A nanobody against a bacterial DUF2442 domain-containing protein

The starting design was a nanobody that sat against the strands of a bacterial DUF2442 domain-containing protein, reaching them with all three CDR loops and part of its framework.

The target sequence: MRTHKVLNITNTKLLDGYRIALSFDDGHQQIVDFTPFLSSSHHPCVRAYLDPSLFAQFDLRHGELVWGDFDLCFPIMDLYNNTLLHDGERLAVA

The starting nanobody: QVQLVESGGGLVQAGGSLRLSCAASGSLSGINVMGWYRQAPGKQRELVAAIISEDLIVYADSVKGRFTLSRDNAKNTVYLQMNSLKPEDTAVYYCNVYARGDYWGQGTQVTVSS

Backbone model:
Amino acid sequence: MRTHKVLNITNTKLLDGYRIALSFDDGHQQIVDFTPFLSSSHHPCVRAYLDPSLFAQFDLRHGELVWGDFDLCFPIMDLYNNTLLHDGERLAVA
Amino acid sequence: QVQLVESGGGLVQAGGSLRLSCAASGSLSGINVMGWYRQAPGKQRELVAAIISEDLIVYADSVKGRFTLSRDNAKNTVYLQMNSLKPEDTAVYYCNVYARGDYWGQGTQVTVSS
């Protein structure tokens, strides 16, 4: 019996700065630039990852991209679609 | 087990052009990212351009609009077309292939004279 939406990240590569290339188990590939997310956050624990050495210490655990002990992670569809900032939703609210 | 053959470097005057190529051979299954990094004396190696697919190409800000990365999937070869070269582009250029890890070329010198 197959699940309808089982997505796992199978490969990661830090390209430079805050850009990571991602491969998914369905063959999809994505490049995500984390700079806009990190720099626009007002949470000190998120902004800490603007330190490049801390940002580089990401890990791939059980198909998920994580930092620390899940201190920073993202919904997999936001990575898949490269939509970490939901600007359209925020613009509609503002 | 991936071997990379780089070519196309050399000496060129500012404003000129060069085309680098990098052909990958060996155990090619799982190649995910191909591209170019460069390292000038006394500086850290930096990304120049990387390609994942025809629609997923990244460039360093310093080379956008001047350099074009392309890939021939049948030959597992990437090409870096470098136009409007500047003296600050002088560096050793390294081909990079990522699969289950990074594979690096031996490097090719690009020198841009003023």

Residues are numbered sequentially along each chain, without an antibody numbering scheme. All structures and binding effects here were computed, and none was measured.

The binder's CDR3 met the target's N11, T12 and K13, with CDR1 beside it at K13 and S23. CDR2 lay over the target's R19, A21 and Q29 to I31. From the framework, Y37 hydrogen-bonded to the backbone of the target's L15, and L47 rested on L15 and D16.

The first variant changed V to I at position 33, I to Y at 52, A to T at 99 and D to Q at 102. The binder's V33 had rested on the target's K13, and I52 on A21, Q29 and I31. A99 had made a backbone hydrogen bond to N11, and D102 a salt bridge to K13. These edits were predicted to impair binding severely, leaving no reliable pose. Losing the charge pair or crowding position 52 could have been responsible.

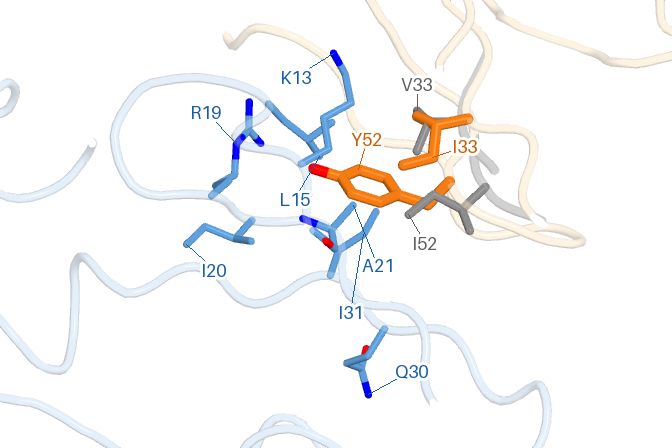
I to Y at 52 and V to I at 33, laid onto the earlier pose near the target's K13, A21 and I31, with old side chains gray, new ones orange and target residues blue. Each close-up shows one of several predicted models, with close polar atoms joined by dashes; the discussion ignores those that don't recur across predictions.

The next variant changed N to D at position 32, V to P at 33, I to V at 52 and A to I at 99. Besides the contacts just described, this involved N32's hydrogen bond to the target's S23. Predicted binding fell sharply, and the nanobody could not be placed with confidence. A proline may have distorted CDR1, though the four edits cannot be separated.

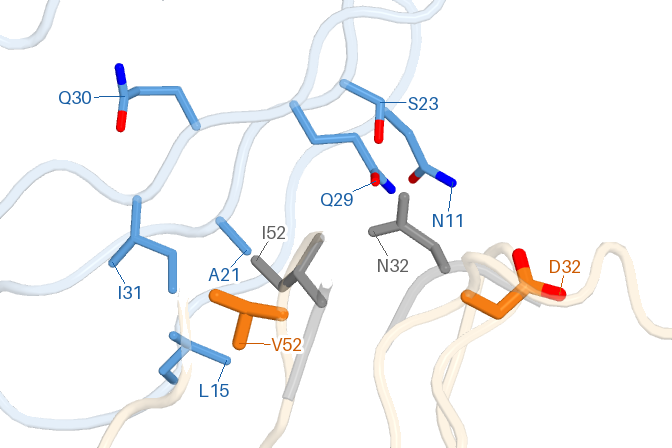
I to V at 52 and N to D at 32, overlaid on the earlier pose near the target's A21, S23 and I31.

Then came N to G at position 32, I to F at 52, L to M at 56 and Y to F at 98. The binder's L56 had lain against the target's Q29 and Q30, while Y98 had packed on N11 and K13 and hydrogen-bonded to N11 and the T12 backbone. A large impairment was predicted, with no dependable pose. Glycine and phenylalanine offer no side-chain hydrogen bonds, which may have mattered.

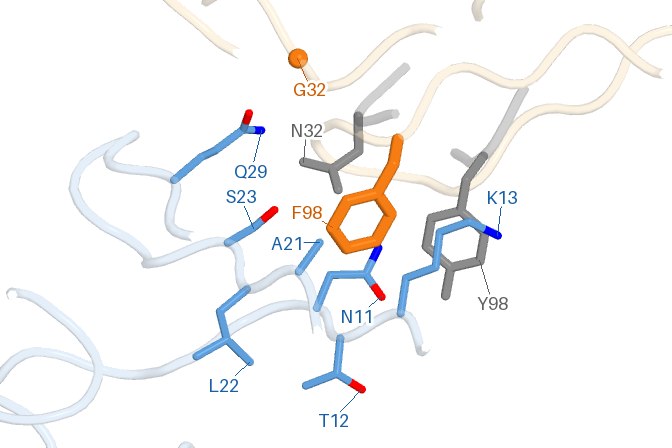
Y to F at 98 and N to G at 32, with the target's N11, T12 and S23.

Another variant paired Y to F at position 98 with D to L at 102, the two residues flanking the target's K13. It was predicted to impair binding heavily, and no clear pose emerged. Removing both a hydroxyl and a carboxylate probably left this polar patch short of partners.

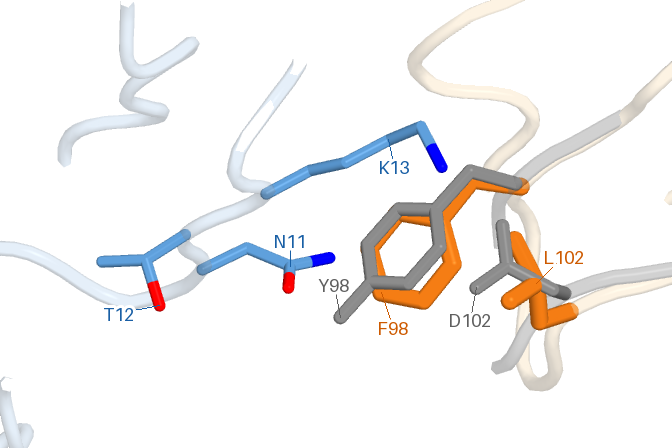
Y to F at 98 and D to L at 102, placed on the earlier pose beside the target's N11, T12 and K13.

The next edits were N to L at position 32, which had bonded to the target's S23, and I to T at 57, which had no steady contact. The pair was predicted to improve binding and became the best design so far. L32 spread across the target's N11, T12, A21, L22, S23 and Q29, while T57 only grazed I31. Burying leucine there plausibly outweighed the hydrogen bonds lost, including N96's to the target's K13 and Y98's to N11.

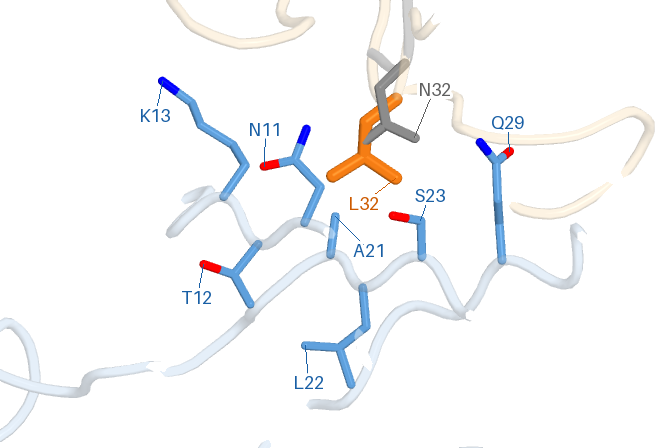
N to L at 32, among the target's N11, A21, S23 and Q29.

On that design, a variant changed L to I at position 32, the center of that patch, and A to P at 99, whose backbone bonded to the target's N11. Binding was predicted to suffer greatly. I32 packed only on N11, and P99 scarcely reached it. Isoleucine branches closer to the backbone and proline has no amide hydrogen, so both may have contributed.

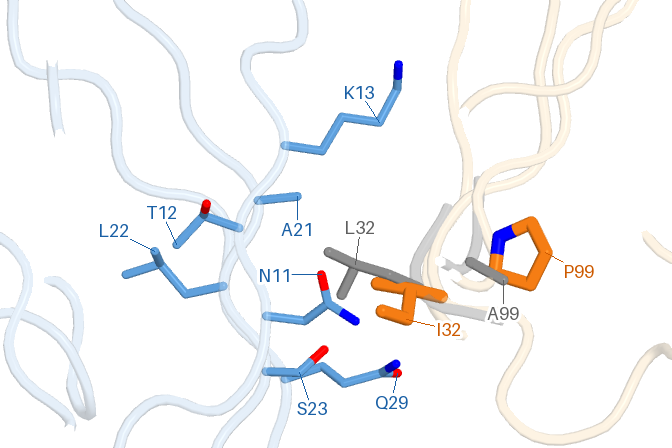
L to I at 32 and A to P at 99, near the target's N11, A21 and S23.

Next were Y to Q at position 59 and D to G at 102. The old residues had made a backbone hydrogen bond to the target's R19 and the salt bridge to K13, respectively. The prediction was a severe impairment, without a trustworthy pose. Glutamine could still make a backbone bond, so the missing charge is the more obvious suspect.

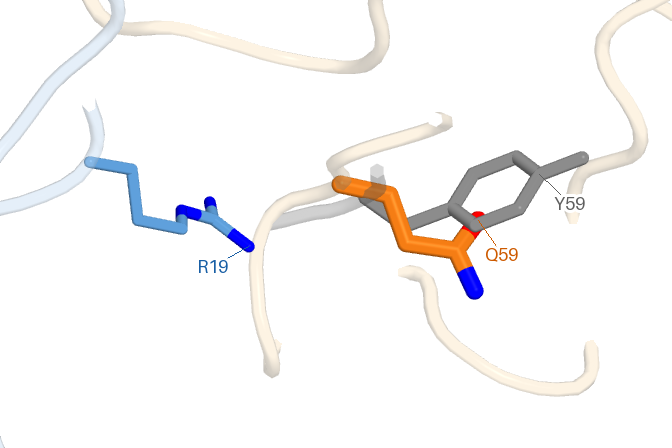
Y to Q at 59, superimposed on the earlier pose beside the target's R19.

The following variant changed Y to M at position 98, which had gripped the target's T12 and K13, and D to Y at 102, K13's charged partner. This was predicted to impair binding drastically, and the pose became uncertain. Neither replacement seems suited to its predecessor's polar role.

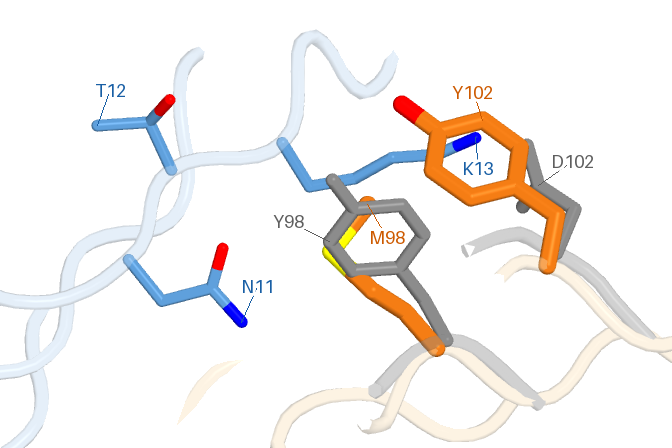
Y to M at 98 and D to Y at 102, laid onto the earlier pose by the target's N11, T12 and K13.

Then V to W at position 33 joined Y to E at 98. The valine had nestled against the target's K13 and L15, and the tyrosine against T12 and K13. Predicted binding dropped steeply, with no settled pose. Tryptophan may have been too bulky, and glutamate offered no ring to lie along the lysine.

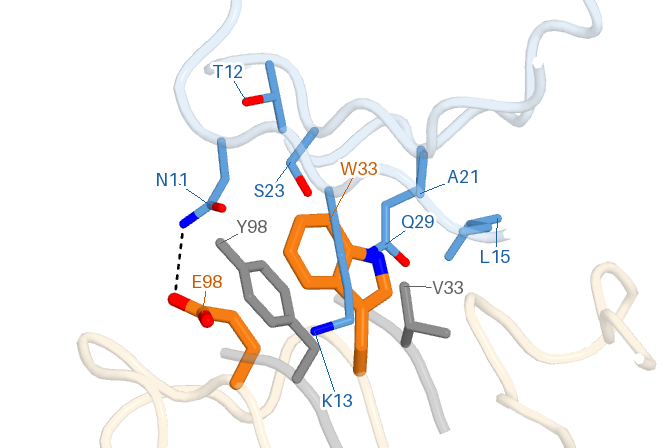
V to W at 33 and Y to E at 98, with the target's T12, K13 and L15.

Another variant made I to M at position 52, which had covered the target's Q29 to I31, and Y to R at 98, next to K13. A major impairment was predicted, and no convincing pose appeared. Arginine may have been repelled by that lysine.

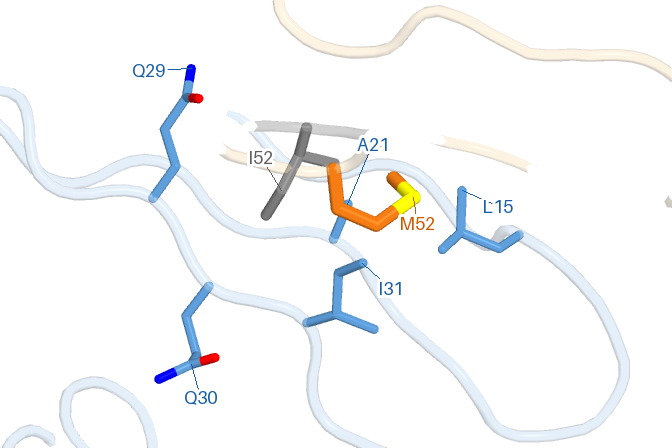
I to M at 52, overlaid on the earlier pose near the target's Q29, Q30 and I31.

The next variant changed G to L at position 30, L to T at 32, I to L at 52 and A to Y at 99. G30 had brushed the target's N11, and the others held the contacts already described. It was predicted to impair binding. L52 still packed, but L30 and Y99 made no lasting contact. T32 traded broad packing for hydrogen bonds to the target's N11 and Q29, apparently a poor exchange.

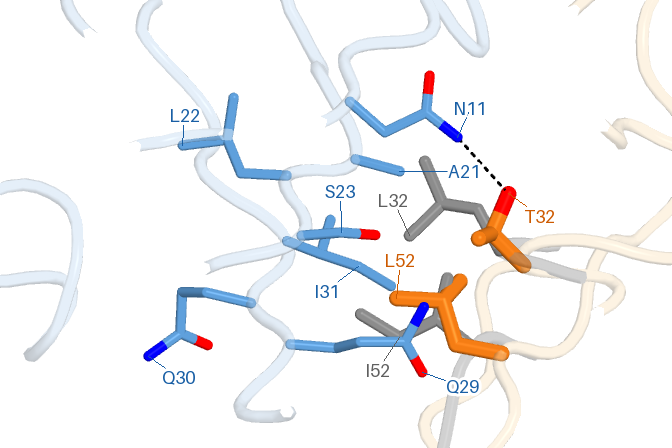
L to T at 32 and I to L at 52, near the target's N11, A21, Q29 and I31.

Then came L to N at position 32, in the broad patch, and L to S at 56, which had only skimmed the target's Q29 to I31. These edits were predicted to impair binding greatly and gave no reliable pose. The starting design had managed with N32, so its return alone does not readily explain the collapse.

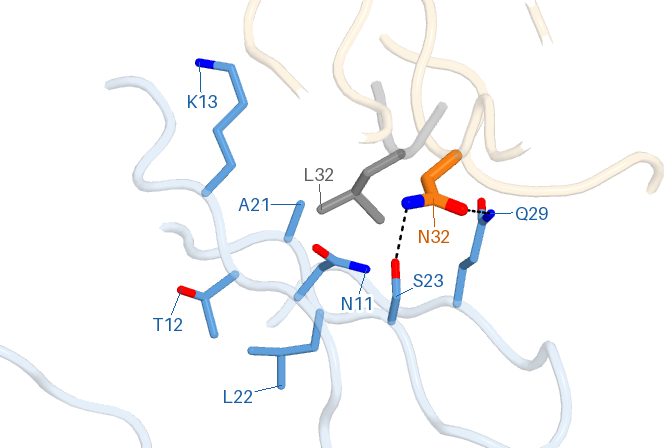
L to N at 32, with the target's N11, A21, S23 and Q29.

The following edits were V to A at position 58, which had packed on the target's R19 and I31, and Y to H at 98, which had held T12 and K13. Binding was predicted to improve, making this the best design so far. A58 touched only lightly, while H98 kept the T12 backbone bond and K13 packing and restored a hydrogen bond to N11. A compact, polar ring seems to suit that spot, though the edits were not tested separately.

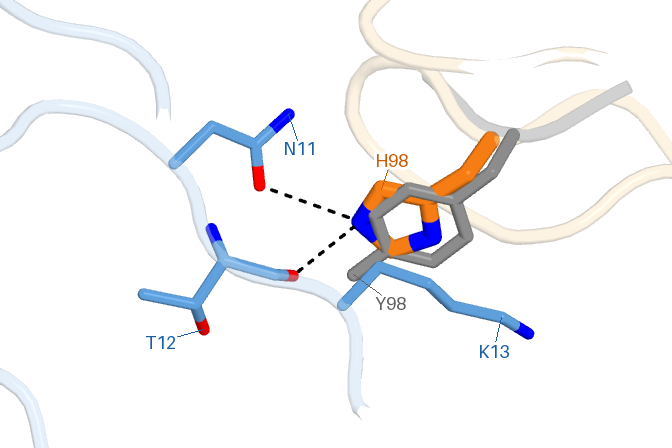
Y to H at 98, beside the target's N11, T12 and K13.

From there, a variant changed G to N at position 30, E to N at 54, D to G at 55 and A to I at 99. Of these, only A99 had a steady contact, its backbone bond to the target's N11. The set was predicted to improve binding and was carried forward. I99 kept that bond, and N30 and G55 made no steady contact. N54 bonded to the backbone of the target's Q29, and the binder's I31 and S53 gained backbone bonds to Q29 too. Shedding two acidic residues may have let the loops settle closer.

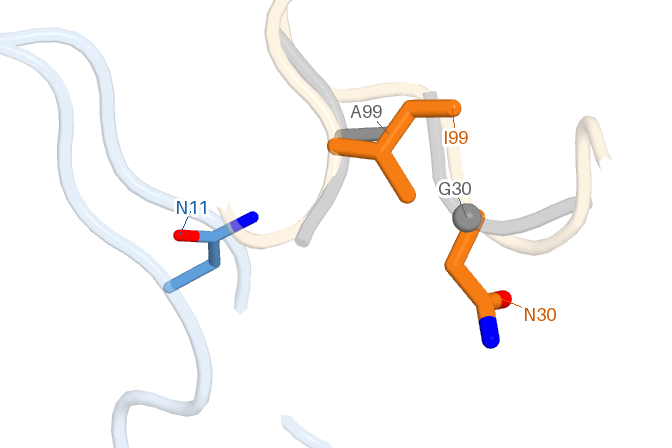
A to I at 99 and G to N at 30, near the target's N11.

Next came L to I at position 32, in the broad patch, and T to N at 57, which had grazed the target's I31. An impairment was predicted. N57 grazed it likewise, but I32 lost the target's T12 and Q29, again suggesting that leucine's shape fitted better.

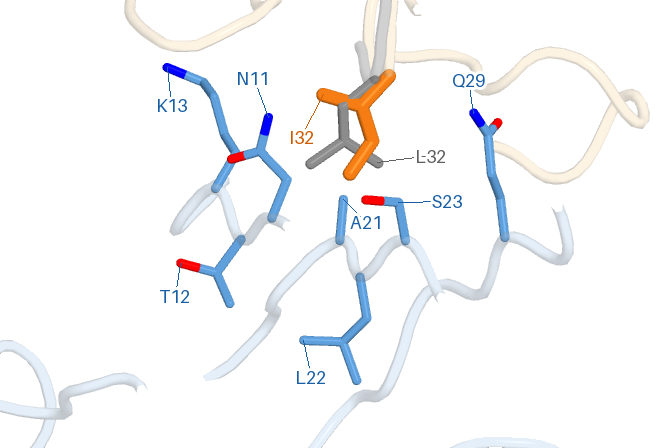
L to I at 32, among the target's N11, T12, S23 and Q29.

Another variant changed L to T at position 28, which had no steady contact, and L to V at 56, which lightly touched the target's Q30 and I31. Predicted binding was essentially unchanged, so the edits were not kept. V56 packed on the target's I31 and T28 stayed clear, suggesting that both positions were peripheral.

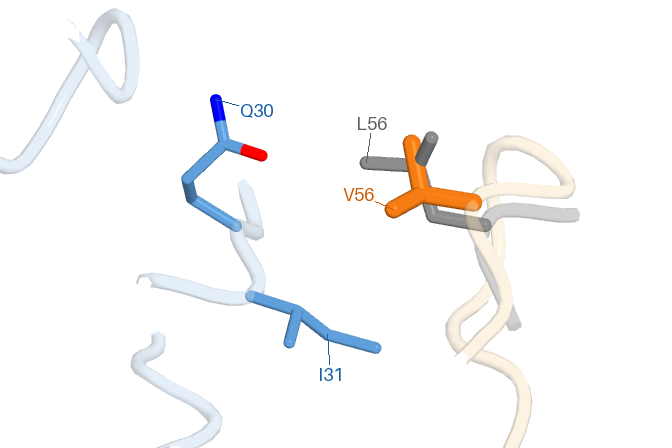
L to V at 56, beside the target's Q30 and I31.

Then came L to F at position 32, N to T at 54, A to V at 58 and I to A at 99. The old residues had respectively filled the broad patch, bonded to the target's Q29, packed on R19 and bonded to N11. The variant was predicted to impair binding. F32 reached the same residues as leucine, V58 added packing on the target's I31, and A99 kept its bond. However, T54 and the binder's I31 no longer hydrogen-bonded to Q29, a plausible cause.

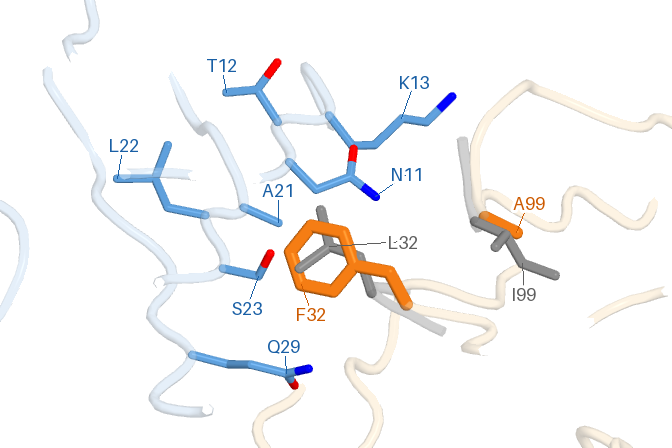
L to F at 32 and I to A at 99, with the target's N11, A21, S23 and Q29.

A further variant changed I to V at position 31 and S to R at 53, both hydrogen-bonded to the target's Q29. It was predicted to leave binding about the same and was not kept. Both backbone bonds survived, probably because they depend little on the side chain. R53 lost serine's side-chain bond but gained one to the target's G27 backbone.

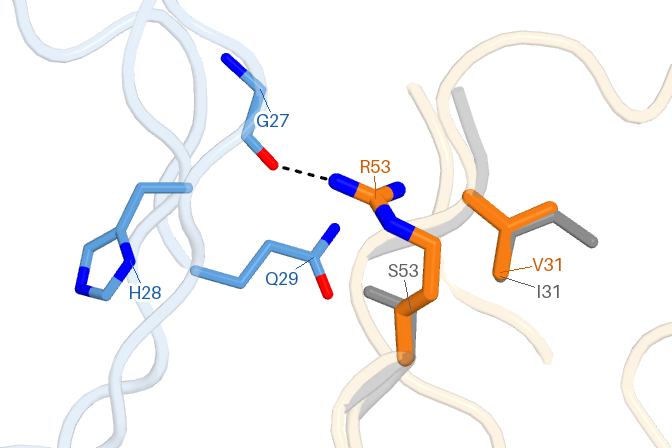
S to R at 53 and I to V at 31, near the target's G27, H28 and Q29.

The best design overall carried N30, L32, N54, G55, T57, A58, H98 and I99. It had a confident modelled interface and was predicted to bind far better than the start.

Its sequence: QVQLVESGGGLVQAGGSLRLSCAASGSLSNILVMGWYRQAPGKQRELVAAIISNGLTAYADSVKGRFTLSRDNAKNTVYLQMNSLKPEDTAVYYCNVHIRGDYWGQGTQVTVSS

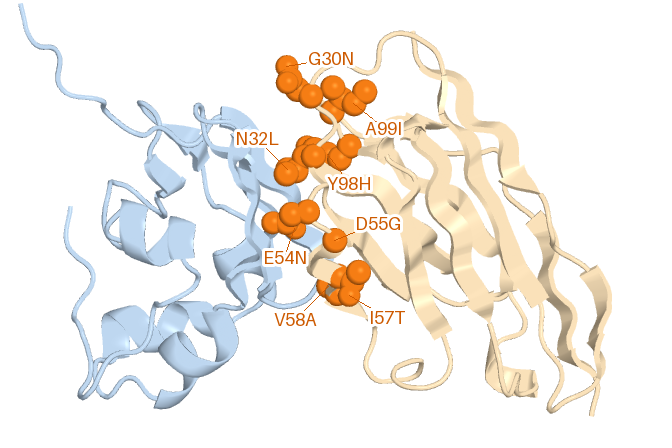
The final complex, with the target pale blue, the binder pale orange and side chains that differ from the start as orange spheres.

The predictions favor a binder with leucine at position 32, covering the target's surface between N11, S23 and Q29. They favor a hydrogen-bonding ring at 98, with histidine in the best design, and aspartate at 102 to pair with the target's K13. Every variant that removed either feature lost its pose, although always alongside other edits. Modest hydrophobic residues, V33 and I52, suited the target's K13, L15 and Q29 to I31, with the framework's Y37 and L47 holding L15. Asparagine at 54 and the backbone at 31 and 53 secured the target's Q29, while the backbone at 59 and 99 held R19 and N11. The predictions argue against isoleucine or small polar residues at 32, proline at 33 or 99, bulky rings at 33 or 52, and charged residues at 98.